The target was an acyl carrier protein from Streptomyces, a member of a family of small proteins that carry intermediates during fatty acid and polyketide synthesis. The site comprised a short exposed strand and the helix near the protein's C-terminal end, and the binder was an antibody Fv.

Target sequence: MPTSTELITTTLTETFDLDPADVTPERTFEELGLDSLALVEMGLMLQERTGISLDDVPLHTTIDGLAALMDRAEAEQALTAAPNSSS

Starting design: VH: EVQLVESGGGVVQPGGSLRLSCVASGFTLKVQDMNWVRQAPGKGLEWVAFVSADGSNKYYAESVRGRFTISRDDSKNTVFLQMDSLRPEDTAIYYCAKTQVVIHSTSVVKVLLHWGQGTLVTVSS VL: QSALTQPASVSGSPGQSITISCTGTSSDLSGNSDYSWYRQHPGEAPKAIIFDVSKRLSGISNRFSGSKFGNTASLTISGLQAEDEADYYCAAAVANGRFLFGGGTKVTVL

Predicted complex (target, then binder):
Amino acid sequence: MPTSTELITTTLTETFDLDPADVTPERTFEELGLDSLALVEMGLMLQERTGISLDDVPLHTTIDGLAALMDRAEAEQALTAAPNSSS
Amino acid sequence: EVQLVESGGGVVQPGGSLRLSCVASGFTLKVQDMNWVRQAPGKGLEWVAFVSADGSNKYYAESVRGRFTISRDDSKNTVFLQMDSLRPEDTAIYYCAKTQVVIHSTSVVKVLLHWGQGTLVTVSS
Amino acid sequence: QSALTQPASVSGSPGQSITISCTGTSSDLSGNSDYSWYRQHPGEAPKAIIFDVSKRLSGISNRFSGSKFGNTASLTISGLQAEDEADYYCAAAVANGRFLFGGGTKVTVL
């Protein structure tokens, strides 16, 4: 299973012809040369692969930052209601 | 066009069983978290069950836990609700609904974005 | 008992504004503010209209607005029209894919 970081990196390198050596987790999408339209395109490709919709993600977001948000979407299912505490 | 179509509702006696189906079209089910939500006649909405996109997580309302089982068959773009040991209070319209997960700026949020038209289940003697 | 409390009904005249409140209790919400709103016309399935407290879904009129103050989310419908007559539900997204629904508010256009 690809990690969220690997999925983002693969999308960037395959779709935008970015040099893999430049695509590192601490880089922002702006530093990688993406504009707002490119972010929308990346978001649509990620949505097709993950089911997660991206809305108004800032260009100063890092690859690690977006990966953490995608990982959080999966991890938020860890909280449960206390057993037998329902009213 | 995205559509969810429920079927399998009907009239059944207390203690009986029914299996509901929800067929998806216009999108690929396999990456989508799916739900059943019910509405008793003249009453509000009640979340019933959830299945994650990969099928690994299934969760139920306490009122149905142990009696209802959600499942999915992604090759048929279909979600199921097996309802056993039915009670009169299970009488409701059962809706299939898709969770949309949205990353908005720096937050992760969720909405029940697409709903089917529902299928009526009546439990009475 | 619902964890989200809504008034049972709200009414208004055409052209007026109305507001529907949705107040959470502390235990099931644990500081969760992931709120959405659903409209249900008679005989129809619910339709999502707002998510993330205030974000309108595609195709939803800007007459619908959402806000939150403290533990209370609000839906405001301005320029009330006959087609706004429906049931409205708030919901909070919580752990385990679960949505906690309010009891619903019947909106009547006089």
């Amino acid at each position: 299973m690809p990690t969220s970081t690997e999925l983002i990196t693969t999308t960037l390198t395959e779709t935008f012809d970015l040099d893999p050596a430049d695509v590192t987790p601490e880089r922002t999408f702006e530093e990688l040369g993406l504009d707002s339209l490119a972010l929308v395109e990346m978001g649509l490709m990620l949505q097709e692969r993950t089911g997660i919709s991206l809305d108004d993600v800032p260009l100063h977001t890092t690859i690690d930052g977006l990966a953490a948000l995608m990982d959080r979407a999966e991890a938020e299912q860890a909280l449960t209601a206390a057993p037998n505490s329902s009213s | 066009e995205v559509q969810l179509v429920e079927s399998g509702g009907g009239v059944v006696q207390p203690g009986g069983s029914l299996r509901l189906s929800c067929v998806a079209s216009g999108f690929t089910l396999k990456v989508q978290d799916m739900n059943w939500v019910r509405q008793a006649p003249g009453k509000g909405l009640e979340w019933v069950a959830f299945v994650s996109a990969d099928g690994s997580n299934k969760y139920y309302a306490e009122s149905v836990r142990g009696r209802f089982t959600i499942s999915r068959d992604d090759s048929k773009n279909t979600v199921f609700l097996q309802m056993d040991s039915l009670r009169p209070e299970d009488t409701a319209i059962y809706y299939c609904a898709k969770t949309q997960v949205v990353i908005h700026s720096t937050s992760v949020v969720k909405v029940l974005l697409h709903w089917g038209q529902g299928t009526l289940v009546t439990v009475s003697s | 008992q619902s964890a989200l409390t809504q008034p049972a009904s709200v009414s208004g005249s055409p052209g007026q504004s109305i507001t529907i409140s949705c107040t959470g209790t502390s235990s099931d919400l644990s500081g969760n503010s992931d709120y959405s709103w659903y409209r249900q016309h008679p005989g129809e399935a619910p339709k999502a209209i707002i998510f993330d407290v205030s974000k309108r879904l595609s195709g939803i009129s800007n007459r619908f607005s959402g806000s939150k103050f403290g533990n209370t989310a609000s839906l405001t419908i301005s320029g009330l029209q006959a087609e706004d007559e429906a049931d409205y539900y708030c919901a909070a997204a919580v752990a385990n894919g679960r949505f906690l629904f309010g009891g619903g508010t019947k909106v009547t256009v006089l």

Numbering is sequential along each chain and follows no antibody scheme. Binder residues are marked VH or VL, and unmarked residues belong to the target. Nothing here was measured in a laboratory: all structures and effects on binding were predicted by computation.

In the starting design, CDR-H3 ran alongside the target strand, with VH V101, VH I103 and VH S105 making backbone hydrogen bonds to S53 and D55. Side chains from this loop also reached the helix between L66 and E76. Nearby, VH V31 rested against T50 and G51, and VL K55 formed a salt bridge with D55. Each mutant was made from the best design so far, the current lead, and compared with it.

## Mutant 1: VH 101

The substitution of V to F at position 101 of VH was predicted to destabilize the complex. The valine had packed against I52 while its backbone paired with S53. Phenylalanine kept the backbone bond but traded I52 for A73 and Q77 on the helix. A compact, β-branched residue probably suited this strand-like segment better than a large ring. The starting design remained the current lead.

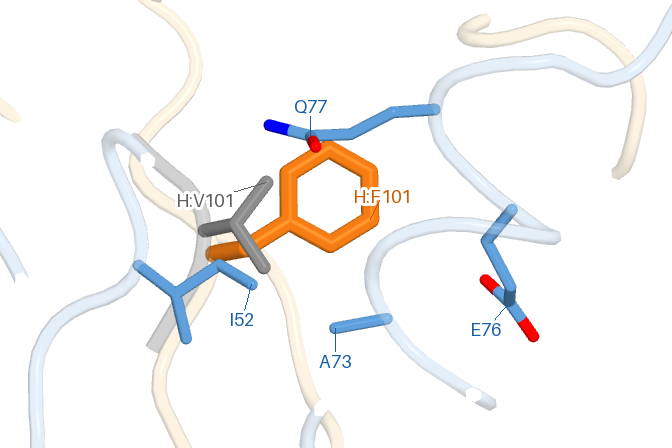
V to F at VH 101 near I52, A73, E76 and Q77, with the old side chain in gray, the new one in orange and target residues in blue. In every panel, a dashed line is a polar contact in that particular model; a bond that most other predictions lack is treated as absent in the text.

## Mutant 2: VH 103

Changing I to S at position 103 of VH was predicted to be severely damaging. Isoleucine had sat among I52, L66, L69 and M70, a hydrophobic cluster between strand and helix, with its backbone bonded to S53 and D55. The serine mutant could not be placed reliably on the target, so its contacts were unknown. A small hydroxyl side chain presumably could not replace that nonpolar packing.

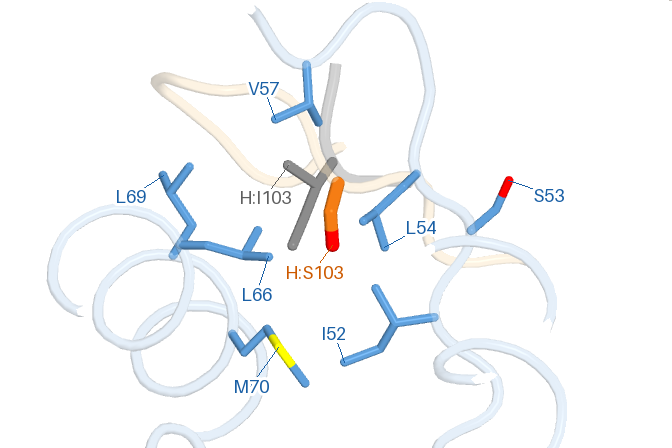
I to S at VH 103, with the mutant laid onto the earlier pose near I52, L54, L66, L69 and M70.

## Mutant 3: VH 50

F to Y at position 50 of VH was predicted to be tolerated, with no clear gain or loss. This CDR-H2 phenylalanine had only grazed Q77, whereas tyrosine formed a hydrogen bond to it. Such a bond may add little when both partners could otherwise bond to water. The substitution was not kept.

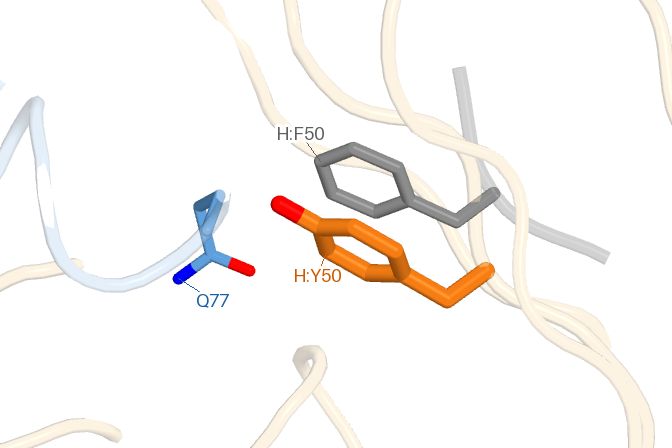
F to Y at VH 50, shown with Q77.

## Mutant 4: VH 52 and 102

Two VH substitutions, S to Y at position 52 and V to S at position 102, were together predicted to destabilize the complex. Tyrosine packed against Q77 and A78, where the original serine had merely brushed Q77. In CDR-H3, the valine's packing on S53 gave way to marginal contact with S53 and D55. VH V101 gained Q77, while VH V108 lost L69. The losses may have outweighed the new packing, but neither substitution could be blamed individually.

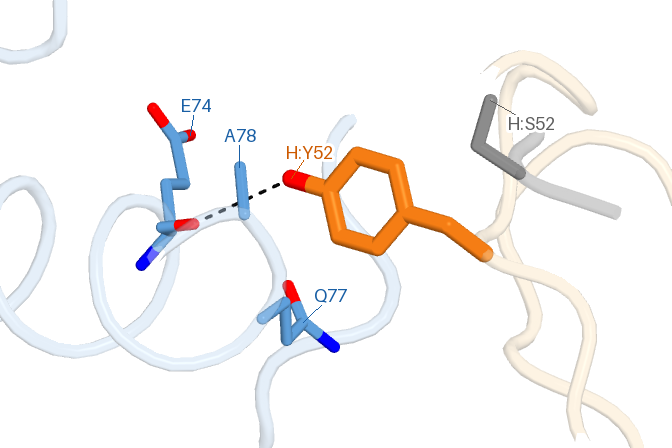
S to Y at VH 52, shown with E74, Q77 and A78.

## Mutant 5: VH 108

A large destabilization of the complex was predicted for V to E at position 108 of VH. The valine had lain on the helix against L69, R72, A73 and E76. With glutamate, no dependable binding arrangement emerged. A carboxylate would plausibly be uncomfortable here, partly shielded from water by nonpolar groups and close to the negative charge of E76.

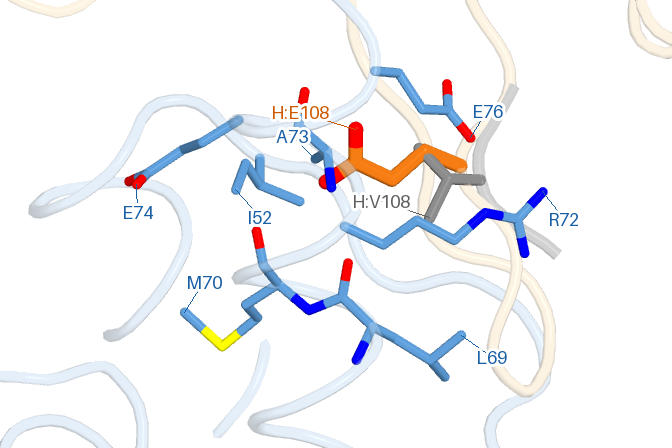
V to E at VH 108, with the mutant laid onto the earlier pose near L69, R72, A73 and E76.

## Mutant 6: VH 107 and 108

The VH pair S to N at position 107 and V to S at position 108 was predicted to be tolerated, leaving stability about the same. VH 107 stayed peripheral, going from faint contact with L69 and R72 to faint contact with L69 alone. Serine at VH 108 gave up most of the valine's helix contacts but packed on L69 and hydrogen-bonded to its backbone. The binder shifted, and VH Q100 and VH V102 lost their packing on S53.

Valine was thus dispensable in this combination, which suggested that the trouble with glutamate had been its charge or length. The current lead did not change.

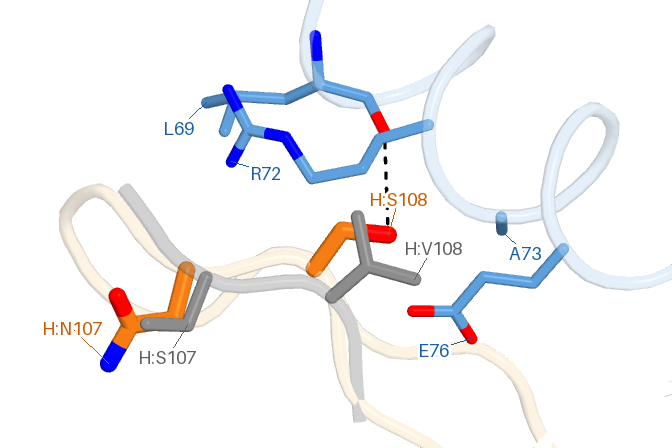
V to S at VH 108 and S to N at VH 107, shown with L69, R72, A73 and E76.

## Mutant 7: VH 106

Replacing T with L at position 106 of VH was predicted to be neutral. Threonine had skimmed L69 and R72, and leucine skimmed P58, T61 and L69. The extra hydrophobic surface apparently found nowhere to bury itself, and the substitution was dropped.

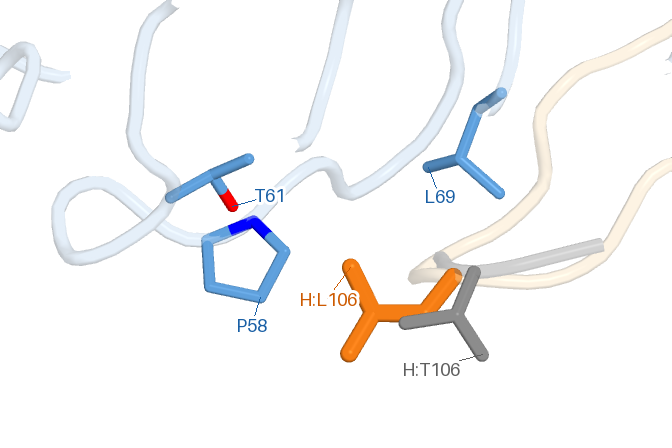
T to L at VH 106, shown with P58, T61 and L69.

## Mutant 8: VH 52

S to A at position 52 of VH made little difference to the predicted stability. The serine's slight contact with Q77 disappeared, alanine made no lasting contact, and VH V101 picked up A73. The hydroxyl seemed to contribute little in this design. Serine was retained.

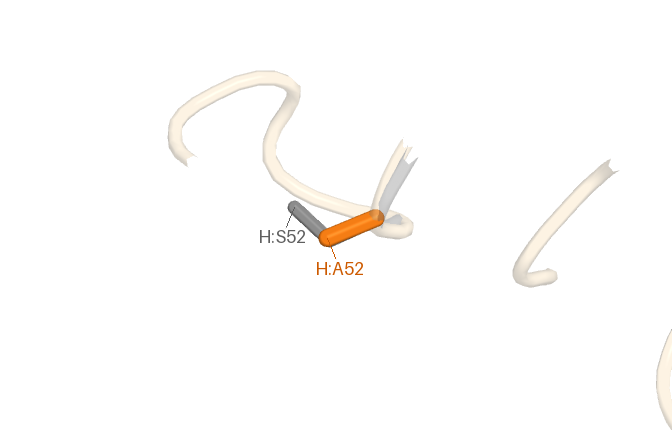
S to A at VH 52, with the old binder laid onto the new pose and no target residue close enough to be drawn.

## Mutant 9: VH 30 and 103

Combining K to P at position 30 with I to V at position 103, both in VH, was predicted to be damaging. Neither residue at VH 30, in CDR-H1, steadily touched the target. Valine at VH 103 preserved both backbone bonds and the packing on L69 but lost I52, L66 and M70, while VH V101 gained A73 and Q77. The thinner hydrophobic packing was a likely cause, although this pair alone could not exclude an effect of proline on its loop.

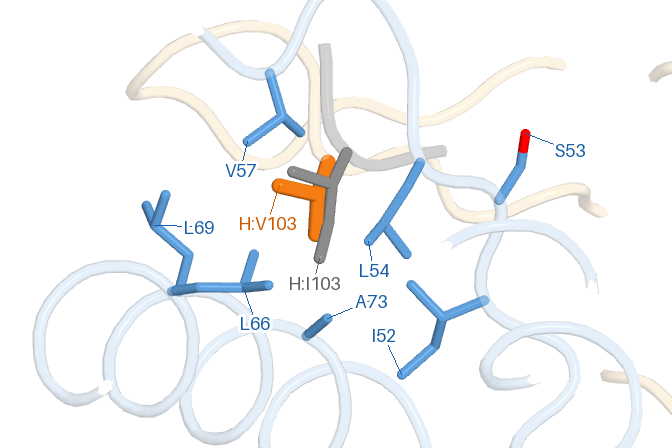
I to V at VH 103, shown with I52, L54, L66, L69 and A73.

## Mutant 10: VH 103

On its own, I to V at position 103 of VH was predicted to destabilize the complex. Valine again held the backbone bonds to S53 and D55. It packed on L54 and L69 but missed I52, L66 and M70, and VH V101 gained A73.

The proline of the previous mutant was therefore not needed for a predicted loss. Isoleucine ranked above valine, and serine had fared far worse, consistent with a pocket that rewarded being filled by nonpolar atoms. Even one carbon fewer mattered.

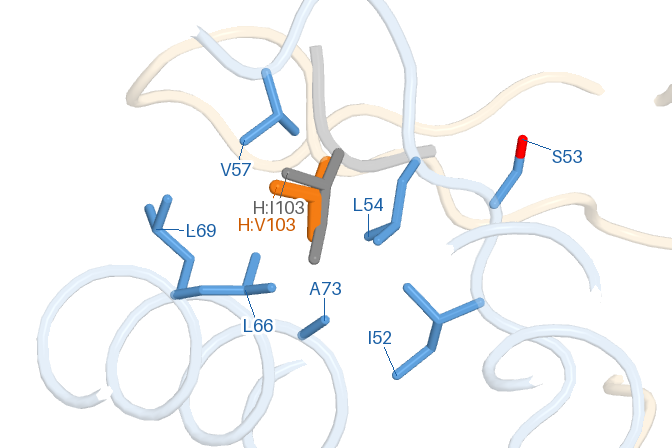
I to V at VH 103 as a single substitution, shown with I52, L54, L66, L69 and A73.

## Mutant 11: VH 32

Q to N at position 32 of VH was predicted to be advantageous. Both amides, in CDR-H1, made only glancing contact with G51, and elsewhere VH Q100 and VH V102 lost their packing on S53. These contacts did not explain the gain. The mutant became the current lead, carrying VH N32 forward.

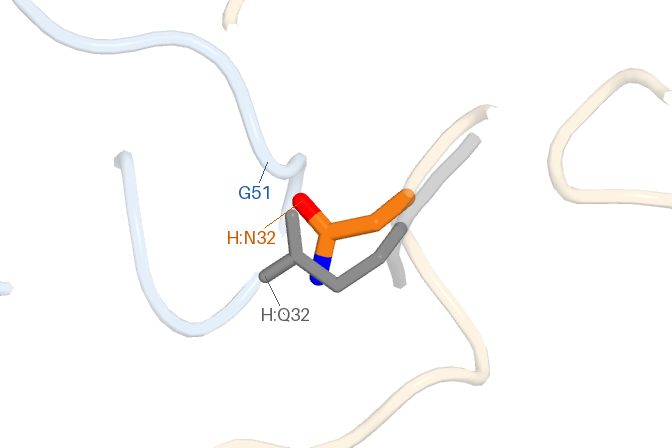
Q to N at VH 32, shown with G51.

## Mutant 12: VH 53 and 105

Together, A to N at position 53 and S to G at position 105 of VH were predicted to stabilize the complex. The CDR-H2 alanine had made no steady contact, and asparagine just reached Q77. Glycine kept the serine's backbone bond to D55, an interaction that requires no side chain.

The binder also moved. VH D33 now packed on Q77, VH N57 hydrogen-bonded to the backbone of A78, and VH V101 met A73, while VH I103 lost L66 and VH V108 lost L69. Closer engagement of the helix end may have supplied the benefit, though it could not be assigned to either substitution. Both entered the current lead.

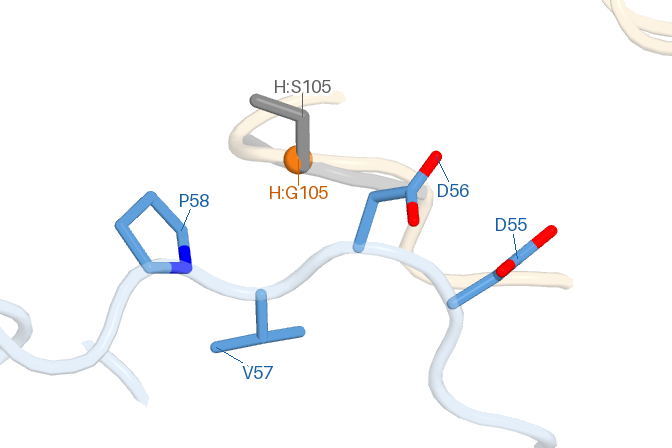
S to G at VH 105, shown with D55, D56, V57 and P58.

## Mutant 13: VH 104

The prediction for H to D at position 104 of VH was a less stable complex. In the current lead, histidine packed against D55 and D56 and hydrogen-bonded to D56. Aspartate lost those interactions and placed a negative charge beside both carboxylates, where repulsion was the likely penalty. Histidine stayed.

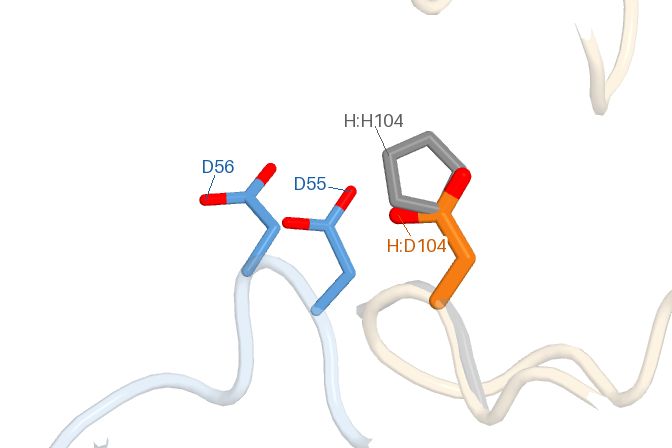
H to D at VH 104, shown with D55 and D56.

## Mutant 14: VH 33

D to A at position 33 of VH was predicted to stabilize the complex greatly. The CDR-H1 aspartate had pressed against Q77, whereas alanine hardly reached it. New contacts appeared in CDR-H2: VH N53 made a backbone-to-backbone hydrogen bond with Q77, and both VH F50 and VH Y59 packed on L79.

Removing the carboxylate may have spared the cost of burying a charge and let the helix end settle closer. On that reading, the residue mattered mainly for what it allowed its neighbors to do. This mutant became the current lead.

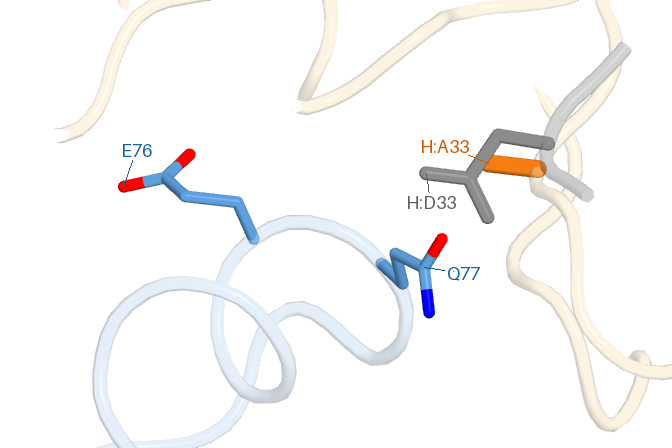
D to A at VH 33, shown with E76 and Q77.

## Mutant 15: VH 50 and 53

F to D at position 50 and N to T at position 53 of VH were jointly predicted to be tolerated, with no clear change. Aspartate still lay against L79, as phenylalanine had, and VH S52 gained contact with that leucine. Threonine lost the asparagine's hydrogen bond to E74 but kept the packing and backbone bond with Q77. Neither the ring nor the E74 bond appeared essential, although compensation between the substitutions was possible. The pair was not adopted.

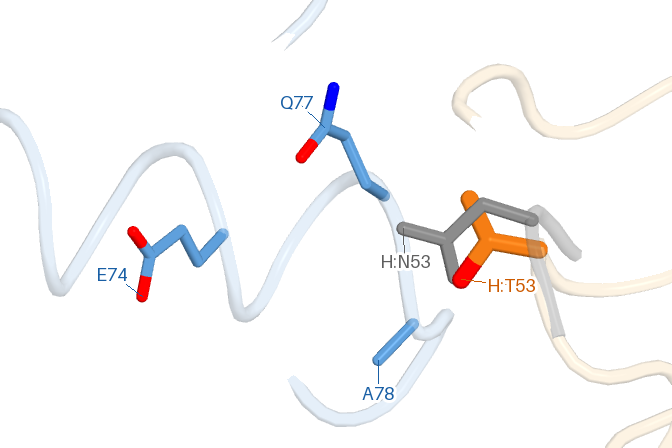
N to T at VH 53, shown with E74, Q77 and A78.

## Mutant 16: VH 108

In the current lead, V to E at position 108 of VH was predicted to be highly damaging. Valine packed on L69, R72 and A73 in this design. Glutamate kept R72 and A73 and even formed a salt bridge with R72, while the backbone of VH T106 gained a hydrogen bond to the same arginine. However, glutamate lost L69 and brought its charge close to E76.

Both valine and the tolerated serine had been uncharged and in contact with L69. Repulsion and lost packing thus probably outweighed the salt bridge, a reminder to judge a charge against all its neighbors.

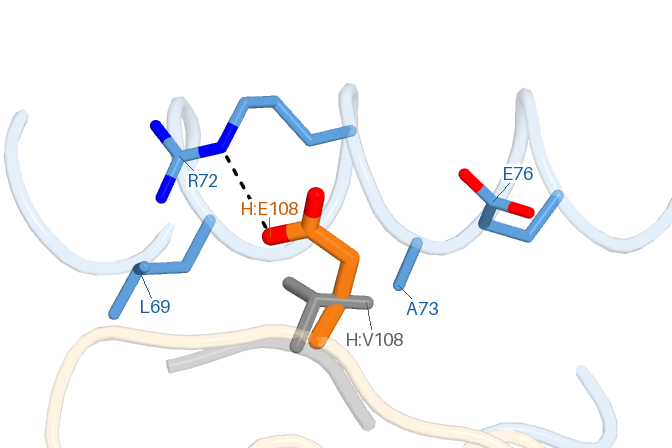
V to E at VH 108, shown with L69, R72, A73 and E76.

## The final design

The best design overall was mutant 14, predicted to form a far more stable complex than the starting design, with a confidently modelled interface. It carried four VH substitutions: Q to N at position 32, D to A at position 33, A to N at position 53 and S to G at position 105.

Final design: VH: EVQLVESGGGVVQPGGSLRLSCVASGFTLKVNAMNWVRQAPGKGLEWVAFVSNDGSNKYYAESVRGRFTISRDDSKNTVFLQMDSLRPEDTAIYYCAKTQVVIHGTSVVKVLLHWGQGTLVTVSS VL: QSALTQPASVSGSPGQSITISCTGTSSDLSGNSDYSWYRQHPGEAPKAIIFDVSKRLSGISNRFSGSKFGNTASLTISGLQAEDEADYYCAAAVANGRFLFGGGTKVTVL

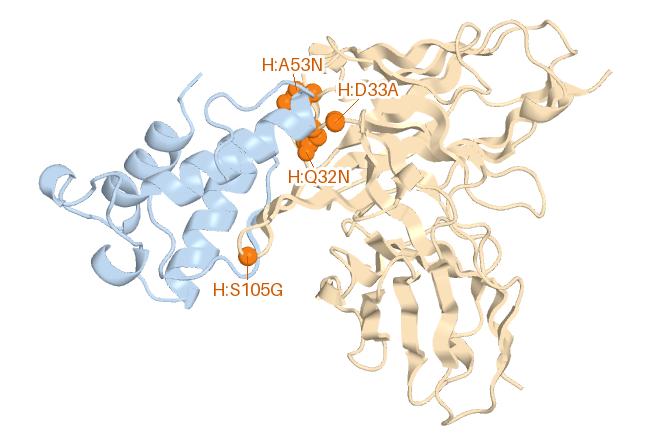
The whole final complex, with the target in pale blue, the binder in pale orange and side chains that differ from the start as orange spheres.

## What the target wanted

The predictions favored a CDR-H3 whose backbone paired with S53 and D55 through VH 101, 103 and 105. Isoleucine at VH 103 was the apparent anchor, finally packing on I52, L54, L69, M70 and A73, and both smaller replacements fared worse. VH 101 preferred compact valine to phenylalanine, and VH 108 suited a small, uncharged side chain against L69.

The acidic surface was met by hydrogen bond donors and positive charges: VH H104 and VL K55 at D55 and D56, and VH K110 at E76, although neither lysine was varied. At the helix end, the predictions favored alanine over aspartate at VH 33, with CDR-H2 bonding to the backbone of Q77 and A78 and covering L79. Asparagine at VH 32 was favored for reasons the contacts left unclear, while VH 50 and VH 106 accepted the replacements tried.

What the predictions argued against was underfilling the hydrophobic pocket at VH 103, adding a bulky ring at VH 101, and placing a carboxylate at VH 33, 104 or 108, even where a salt bridge was available.